User: The target is an HTH hxlR-type domain-containing protein from Streptomyces.

Target sequence: MQRMADRPIAKVLDTLSRRWSIPVIYAVAEGRCRFNDLHRHLEGINHKVLIETVYRLQRDGYLDGPLTAPGGRGRTEAPPYALTGLGWQLWGLIEDIDKWSKEREQYLVRAPAEFDRLAR

Starting antibody Fv, with each chain numbered sequentially: VH: EVQLVESGGGLVQPGGSLRLSCAASGFTVRKLPMHWVRQAPGKGLEWVAYIWAEFNGTSYADSVKGRFTISADTSKNTAYLQMNSLRAEDTAVYYCARVLQEEWGNRSYFDPFAFAYWGQGTLVTVSS VL: DIQMTQSPSSLSASVGDRVTITCRASQSRLYQLAWYQQKPGKAPKLLIYSAESLQSGVPSRFSGSRSGTDFTLTISSLQPEDFATYYCQQGDYRTYTFGQGTKVEIK

Modelled complex:
């Protein structure tokens, strides 16, 4: 029954469940595209964990970078990290989940509390 | 070189239909988000719809939802805007636009919120 | 839905003036913002993307900045070819919104 573990949904959920994946994706989407900016913005992440998180997001196809600044293309600075097309699709899914969960926050909080109260 | 050419505009009566085309060259329409943006005479810009054919993604402004359908034909490298149940308020110049993506060596920059390339527009007039 | 409040709606300026146009987003969450220039009868032209990044081929007198939900386009020394209408634009995953526009006219 390895089919469930190898299914695309399992791979996406594995990425989303890592502590720093979503925060890094959000920060890059908001324009915090340099390693040191990410490190400063993401309170509590250490340098090694940020390197590993960025590396894994790149390996999984969601993040590209560091981007090389083009000499003759009219740009003097380019972001060192950027979301790929697939990365922007994942960002959209995260936004959908975030919106869905915020709209239903009272139910998400109440259900376990009621269950725990009655399971006595 | 990236080029976008809109066509299909014209005069149509209220309640009528029209299909706009955006013929693209210099890139593959399927791979990048394509947008339609309109501008009524003397007014500002209004986003209408986008398609990201590779990911089967579409979205529409509330003002056109249910009436307009965006699509793409990969074999013709062309995006379309099918406009049904047209209203006087739909009178505008319709632009197609492509998002920013540039290749640097073996890397790329991608920004789906920035419309880097625009066609010259096609006029749709909805009038009795 | 994101709402964009762009100000001023118009301004008069002379060649050489410093011009500042402001766009305020209704939401505190940061989304990438773009600035466009449009001349009469022409399609819009991208100036600034990601709030602060200058598009290829755009003169360095154009700059963008951000403070919270306030975004600013600055033209450091206005040139004759800069008399045009300027729009900010932002999007989230589902929708895209333009500001109302700012017409920059010769004084």
């Amino acid at each position: 029954m390895q089919r469930m573990a190898d299914r695309p949904i399992a791979k996406v959920l594995d990425t989303l469940s890592r502590r720093w994946s979503i925060p890094v994706i959000y920060a890059v989407a908001e324009g915090r595209c340099r390693f040191n900016d990410l490190h400063r913005h993401l309170e509590g992440i250490n340098h090694k964990v940020l390197i590993e998180t960025v590396y894994r997001l790149q390996r999984d196809g969601y993040l590209d970078g560091p981007l090389t600044a083009p000499g003759g293309r009219g740009r003097t600075e380019a972001p060192p990290y950027a979301l790929t097309g697939l990365g922007w699709q994942l960002w959209g899914l995260i936004e959908d989940i975030d919106k869905w969960s915020k709209e239903r926050e009272q139910y998400l909080v109440r259900a376990p509390a009621e269950f725990d109260r009655l399971a006595r | 070189e990236v080029q976008l050419v809109e066509s299909g505009g014209g005069l149509v009566q209220p309640g009528g239909s029209l299909r706009l085309s955006c013929a693209a060259s210099g890139f593959t329409v399927r791979k990048l988000p394509m947008h339609w943006v309109r501008q009524a005479p003397g007014k500002g810009l209004e986003w209408v719809a986008y398609i990201w054919a590779e990911f089967n993604g579409t979205s529409y402004a509330d003002s056109v939802k249910g009436r307009f359908t965006i699509s793409a034909d990969t074999s013709k490298n062309t995006a379309y805007l099918q406009m049904n149940s047209l209203r006087a308020e739909d009178t505008a110049v319709y632009y197609c636009a492509r998002v920013l993506q540039e290749e640097w060596g073996n890397r790329s920059y991608f920004d789906p919120f920035a419309f880097a390339y625009w066609g010259q527009g096609t006029l749709v007039t909805v009038s009795s | 839905d994101i709402q964009m409040t762009q100000s001023p709606s118009s301004l008069s300026a002379s060649v050489g003036d410093r011009v500042t146009i402001t766009c305020r987003a209704s939401q505190s969450r940061l989304y990438q913002l773009a600035w466009y220039q449009q001349k009469p009868g022409k399609a819009p032209k991208l100036l600034i993307y990601s709030a602060e990044s200058l598009q290829s081929g755009v003169p360095s007198r154009f700059s963008g900045s951000r403070s919270g939900t306030d975004f600013t386009l600055t033209i450091s020394s206005l040139q004759p070819e800069d008399f045009a209408t300027y729009y900010c634009q932002q999007g989230d995953y589902r929708t895209y919104t333009f500001g109302q526009g700012t017409k920059v006219e010769i004084k």

All structures and binding changes here are a computational model's predictions, not experimental observations.

The first trial is heavy L100->D, in CDR-H3, where the leucine has no stable contact with the target. What happens?

Advisor: The mutation is predicted to be deleterious, and the model no longer places the antibody with confidence. No lost contact explains this, though the leucine may support the loop in a way a charged residue cannot. The starting design remains the baseline.

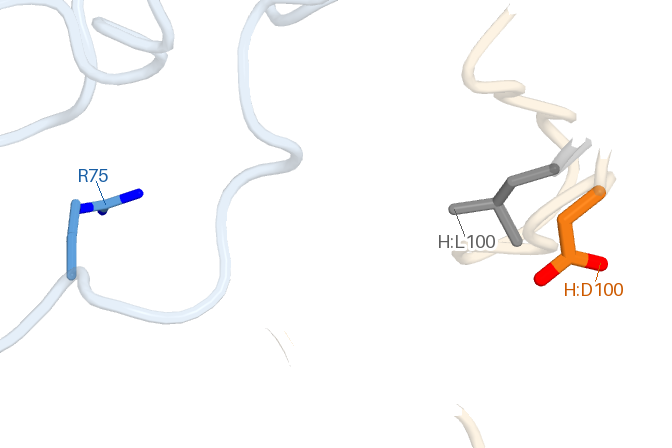
Heavy L100->D with target R75, showing the old side chain in gray, the new one in orange and the target in blue. Here and below, any dashes link polar atoms that lie close in one sampled model; the text goes by what most predictions agree on, which may be fewer bonds.

User: Light Y93, in CDR-L3, rests against target W91 and G92. How does Y93->A fare?

Advisor: It is predicted to be beneficial and joins the baseline. Alanine keeps both contacts, although light Q32 loses its packing on target W88. Glycine leaves the target's helix backbone exposed, so a small side chain may settle there more easily than a ring.

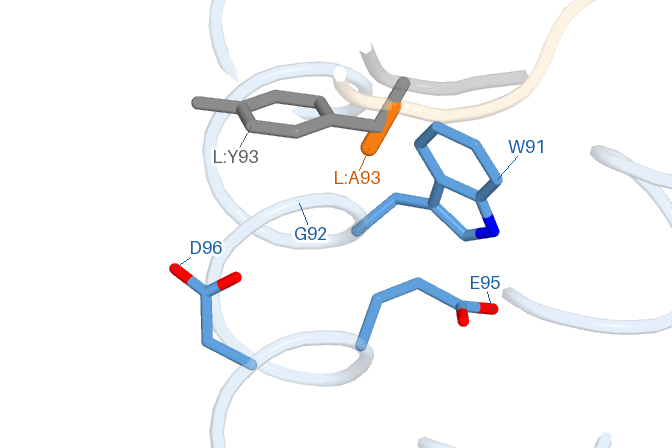
Light Y93->A with target W91, G92, E95 and D96.

User: Next come light Y31->N and D92->N. Y31, in CDR-L1, packs against target E30 and hydrogen-bonds to target R32, while D92 only grazes target W91.

Advisor: The predicted effect is neutral, so neither is kept. Light N31 has no lasting contact, N92 still grazes the tryptophan, and heavy W104 loses target A78. Either those contacts matter little in this pose or the two mutations offset each other.

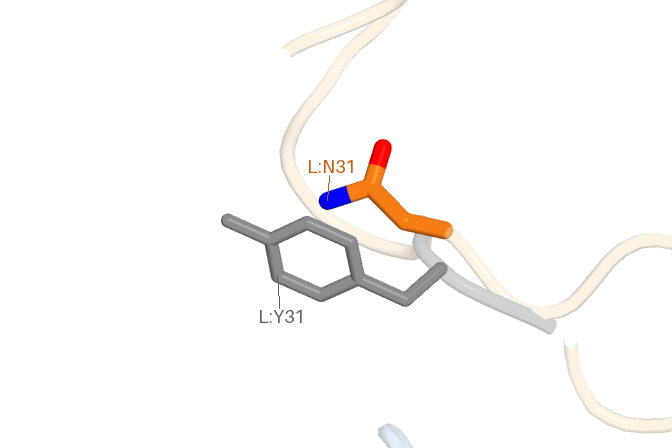
Light Y31->N, with the old binder laid onto the new pose and no target residue near enough to draw.

User: What about light L30->T with A93->D? L30 makes no steady contact, and A93 sits on target W91 and G92.

Advisor: This pair is predicted to be deleterious and is dropped. Light T30 makes no steady contact either. D93 keeps target G92 but loses W91 and brings a negative charge close to target D96. Repulsion is a plausible cause, although the threonine's share is unknown.

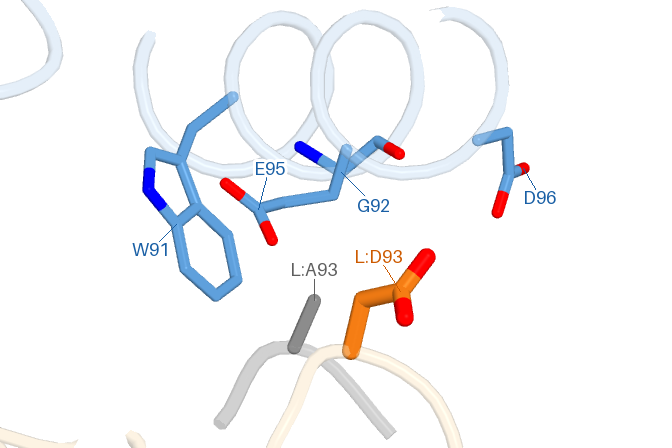
Light A93->D with target W91, G92, E95 and D96.

User: Now two CDR-H3 mutations, heavy W104->I and F110->L. The tryptophan lies against target A78, P79 and P80, and the phenylalanine against target T84, G85 and W88.

Advisor: Together they are predicted to be neutral, and the baseline stands. Heavy I104 just brushes target P80, and L110 keeps only target W88. Despite their wider contacts, neither ring seems essential, at least when a sizeable hydrophobic side chain replaces it.

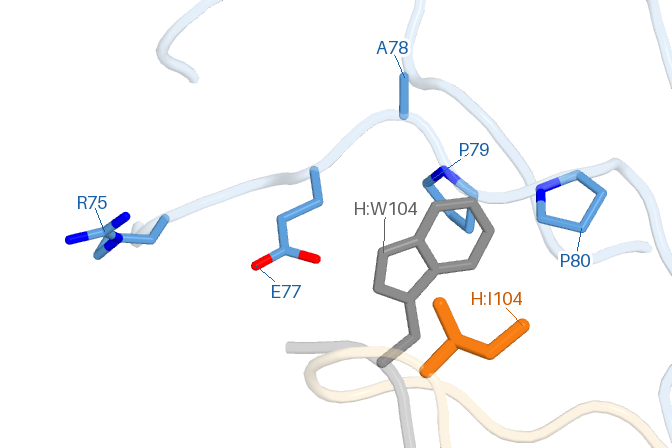
Heavy W104->I with target R75, E77, A78, P79 and P80.

User: Suppose heavy E103->Y is paired with light D92->N. E103, in CDR-H3, has no stable target contact, and D92 lightly touches target W91.

Advisor: The prediction is beneficial, and both enter the baseline. Heavy Y103 forms no steady contact and light N92 touches the tryptophan just as lightly, but heavy W104 gains target E77. Shedding two negative charges may suit a site with several acidic residues, or the loop may shift. Neither mutation is tested alone, so neither gets the credit.

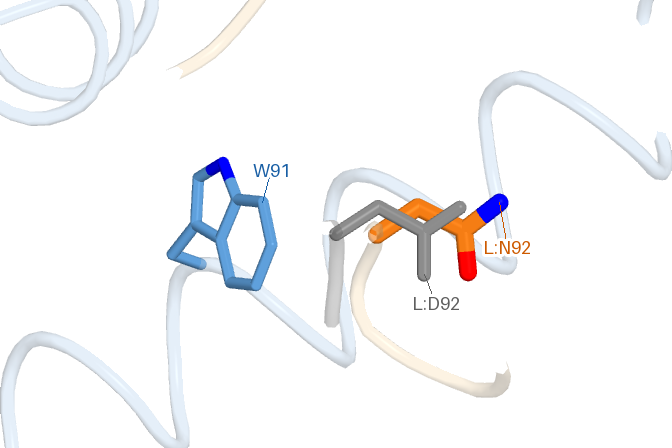
Light D92->N with target W91.

User: Heavy E102 also lacks a steady target contact. What does E102->R do?

Advisor: It comes out neutral in the prediction and is not adopted. The arginine finds no partner, and light R29 loses its salt bridge to target E30. Making the antibody more positive is apparently not enough in itself.

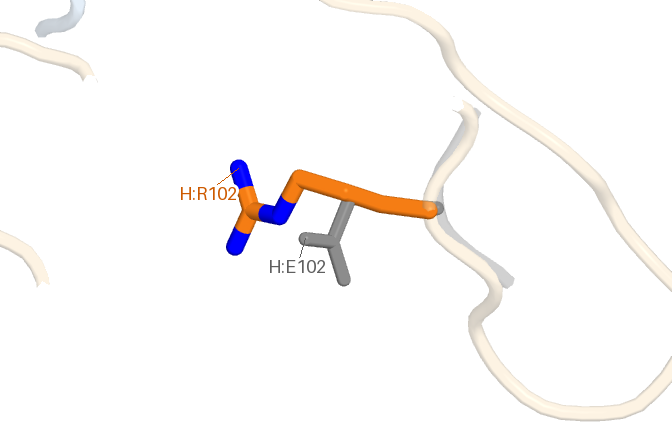
Heavy E102->R, with no target residue near enough to draw.

User: Take heavy F110->V with light Y31->D. F110 contacts target G85 and W88. In the current baseline, Y31 nestles among target Y26, A29, E30, W91 and E95, hydrogen-bonding to the last two.

Advisor: The combination is predicted to be deleterious, so both are discarded. Heavy V110 loses steady contact. Light D31 trades the tyrosine's network for a backbone-to-backbone hydrogen bond with target E30 and a salt bridge to target R32. Nearby contacts rearrange too, with heavy Y109 leaving target P80 for D64 and P79. The new polar bonds probably cannot replace the packing of two rings, but the blame cannot be divided.

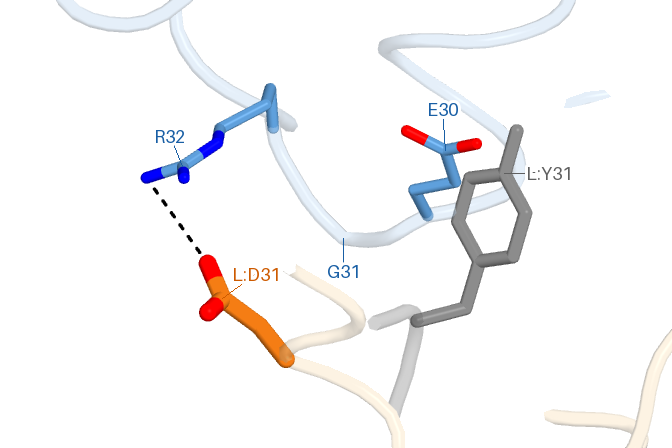
Light Y31->D, with the old binder laid onto the new pose, beside target E30, G31 and R32.

User: This trial combines heavy F55->Y and F113->V with light R29->L and S50->R. F55, in CDR-H2, covers target G85, L86 and Q89, and F113, in CDR-H3, meets target W88 and W91. R29 lies against target Y26 and forms salt bridges with target E30 and E95, while S50 skims target E30 and G31.

Advisor: The set is predicted to be strongly deleterious and is rejected. No reliable pose emerges, so the new contacts are unknown. Losing both the ring against the tryptophans and the arginine's salt bridges could explain it, but any of the four mutations may contribute.

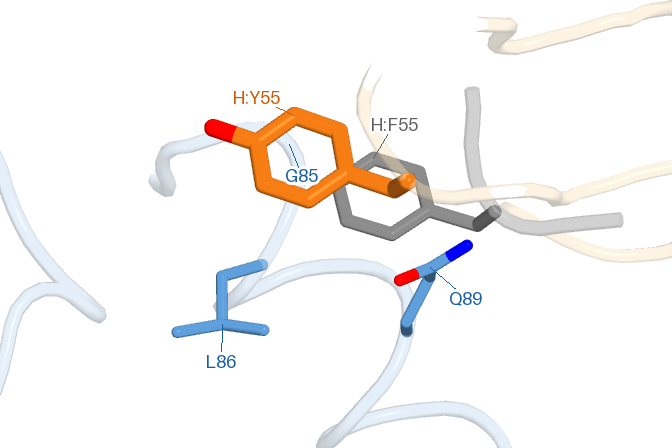
Heavy F55->Y with target G85, L86 and Q89.

User: And heavy F113->Y alone, where the phenylalanine packs against target W88 and W91?

Advisor: That is predicted to be deleterious, so phenylalanine stays. The tyrosine hydrogen-bonds to the backbone of target A29 but loses both tryptophans. The light chain gains some contacts, while heavy F55 loses target Q89, heavy F110 loses G85 and light Y31 loses its packing on E95. Accommodating the hydroxyl probably pulls the ring from its hydrophobic seat.

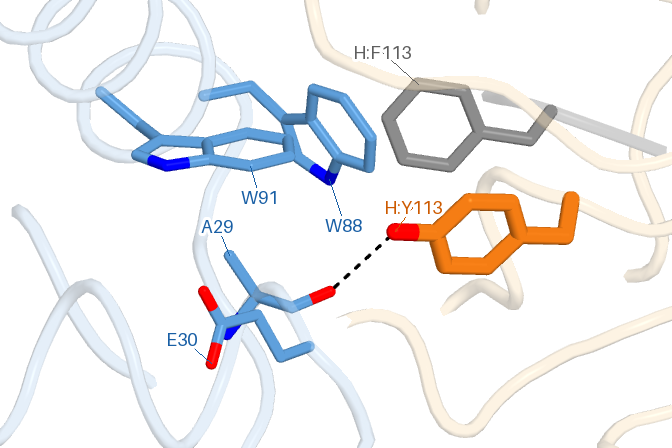
Heavy F113->Y with target A29, E30, W88 and W91.

User: Heavy Y109, in CDR-H3, rests on target P80 and A82. What is the effect of Y109->F?

Advisor: The model predicts a neutral result, leaving the baseline unchanged. Phenylalanine holds on to target A82 and loses P80, which suggests that neither the hydroxyl nor that proline contact contributes much.

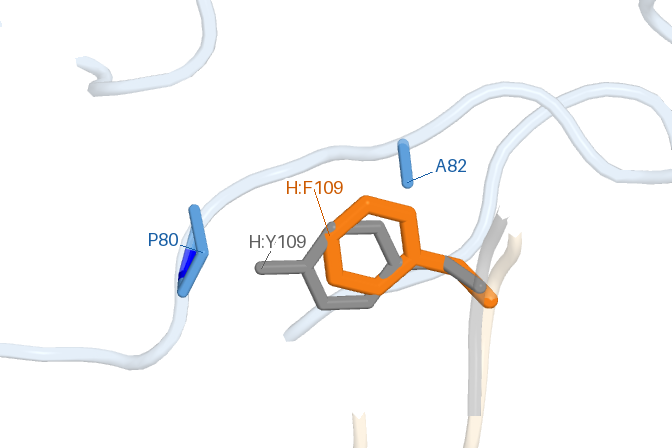
Heavy Y109->F with target P80 and A82.

User: Light R94, in CDR-L3, forms a salt bridge with target D96. How about R94->Q?

Advisor: Glutamine is predicted to be deleterious here, and the arginine is retained. Light Q94 still hydrogen-bonds to the aspartate, but an uncharged amide probably cannot match the charge pairing. Elsewhere, light R29 loses its bridge to target E30 and nears the like-charged target K102, while heavy W104 and Y109 lose target E77 and P80, respectively.

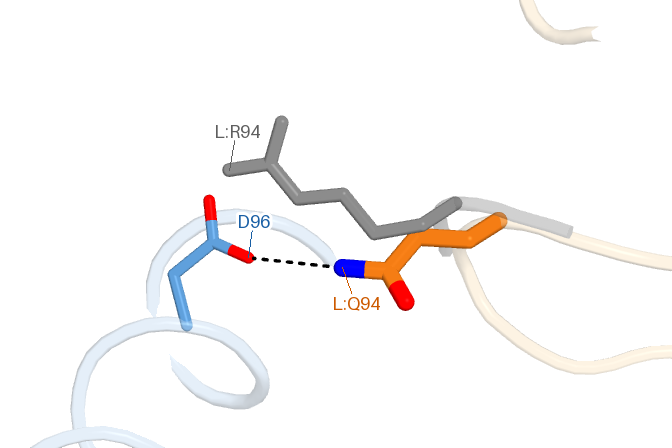
Light R94->Q with target D96.

User: Consider heavy P112->Y with light R29->V, S50->F and R94->L. P112, in CDR-H3, sits against target W88. R29 contacts target Y26, E30 and E95, S50 brushes target E30 and G31, and R94 pairs with target D96.

Advisor: The predicted outcome is strongly deleterious, with no trustworthy pose, and none is carried forward. Both arginines give way to side chains that cannot form salt bridges, and two added rings may crowd the interface. The individual effects cannot be separated.

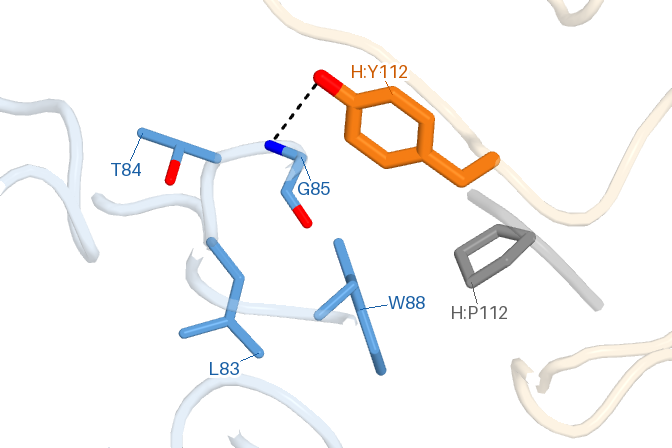
Heavy P112->Y with target L83, T84, G85 and W88.

User: What about heavy G57->S, F110->Y and D111->N with light E52->S? F110 lies on target G85 and W88, and the other three have no stable contact.

Advisor: These are predicted to be beneficial, and all four join the baseline. Heavy S57, in CDR-H2, just reaches target Q89, and Y110 keeps target G85 but not W88. Heavy N111 and light S52 make no steady contact, while light Q32 gains target G31. The contacts do not readily explain the gain. Removing two more negative charges may help, though no mutation is isolated.

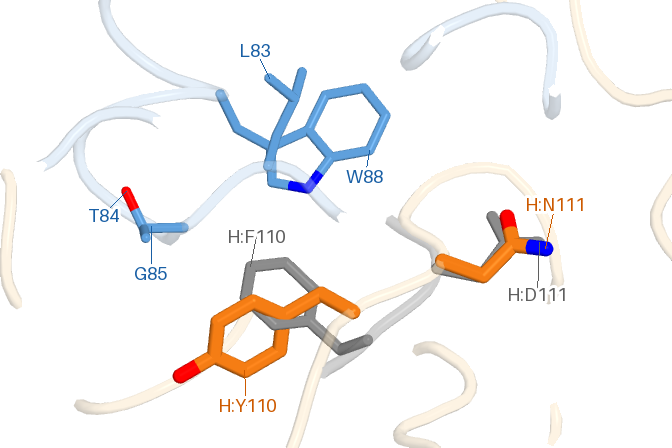
Heavy F110->Y and D111->N with target L83, T84, G85 and W88.

User: Which design is best overall, and what does this target want?

Advisor: The best is that last baseline, which has a confidently modelled interface and is predicted to be far better than the start. It carries heavy G57->S, E103->Y, F110->Y and D111->N, and light E52->S, D92->N and Y93->A.

Its sequence: VH: EVQLVESGGGLVQPGGSLRLSCAASGFTVRKLPMHWVRQAPGKGLEWVAYIWAEFNSTSYADSVKGRFTISADTSKNTAYLQMNSLRAEDTAVYYCARVLQEYWGNRSYYNPFAFAYWGQGTLVTVSS VL: DIQMTQSPSSLSASVGDRVTITCRASQSRLYQLAWYQQKPGKAPKLLIYSASSLQSGVPSRFSGSRSGTDFTLTISSLQPEDFATYYCQQGNARTYTFGQGTKVEIK

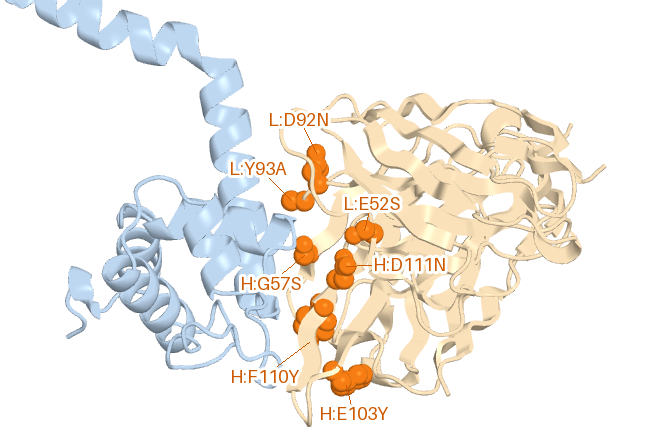
The whole final complex, with the target in pale blue, the binder in pale orange and side chains that differ from the start as orange spheres.

The predictions favor hydrophobic packing along the target helix that bears G85, W88 and W91. Heavy W52, F55, Y110, P112 and F113 supply it, with phenylalanine preferred over tyrosine at 113. Heavy W104 and Y109 cover the target's loop from E77 to A82 and appear more tolerant of change.

On the light chain, the predictions favor a small, uncharged residue at 93, against target G92, and arginine at 94, paired with target D96. The best design also keeps light R29 bridging to target E30, Q32 bonding to the backbone of target A29, and Y31 bonding to target W91 and E95, though none of these is tested alone.

The predictions argue against stripping out those arginines, shrinking heavy F110 and light Y31 together, or adding acidic residues. Every trial that introduces an aspartate fares worse, while the best design has shed four negative charges, all in combined mutations.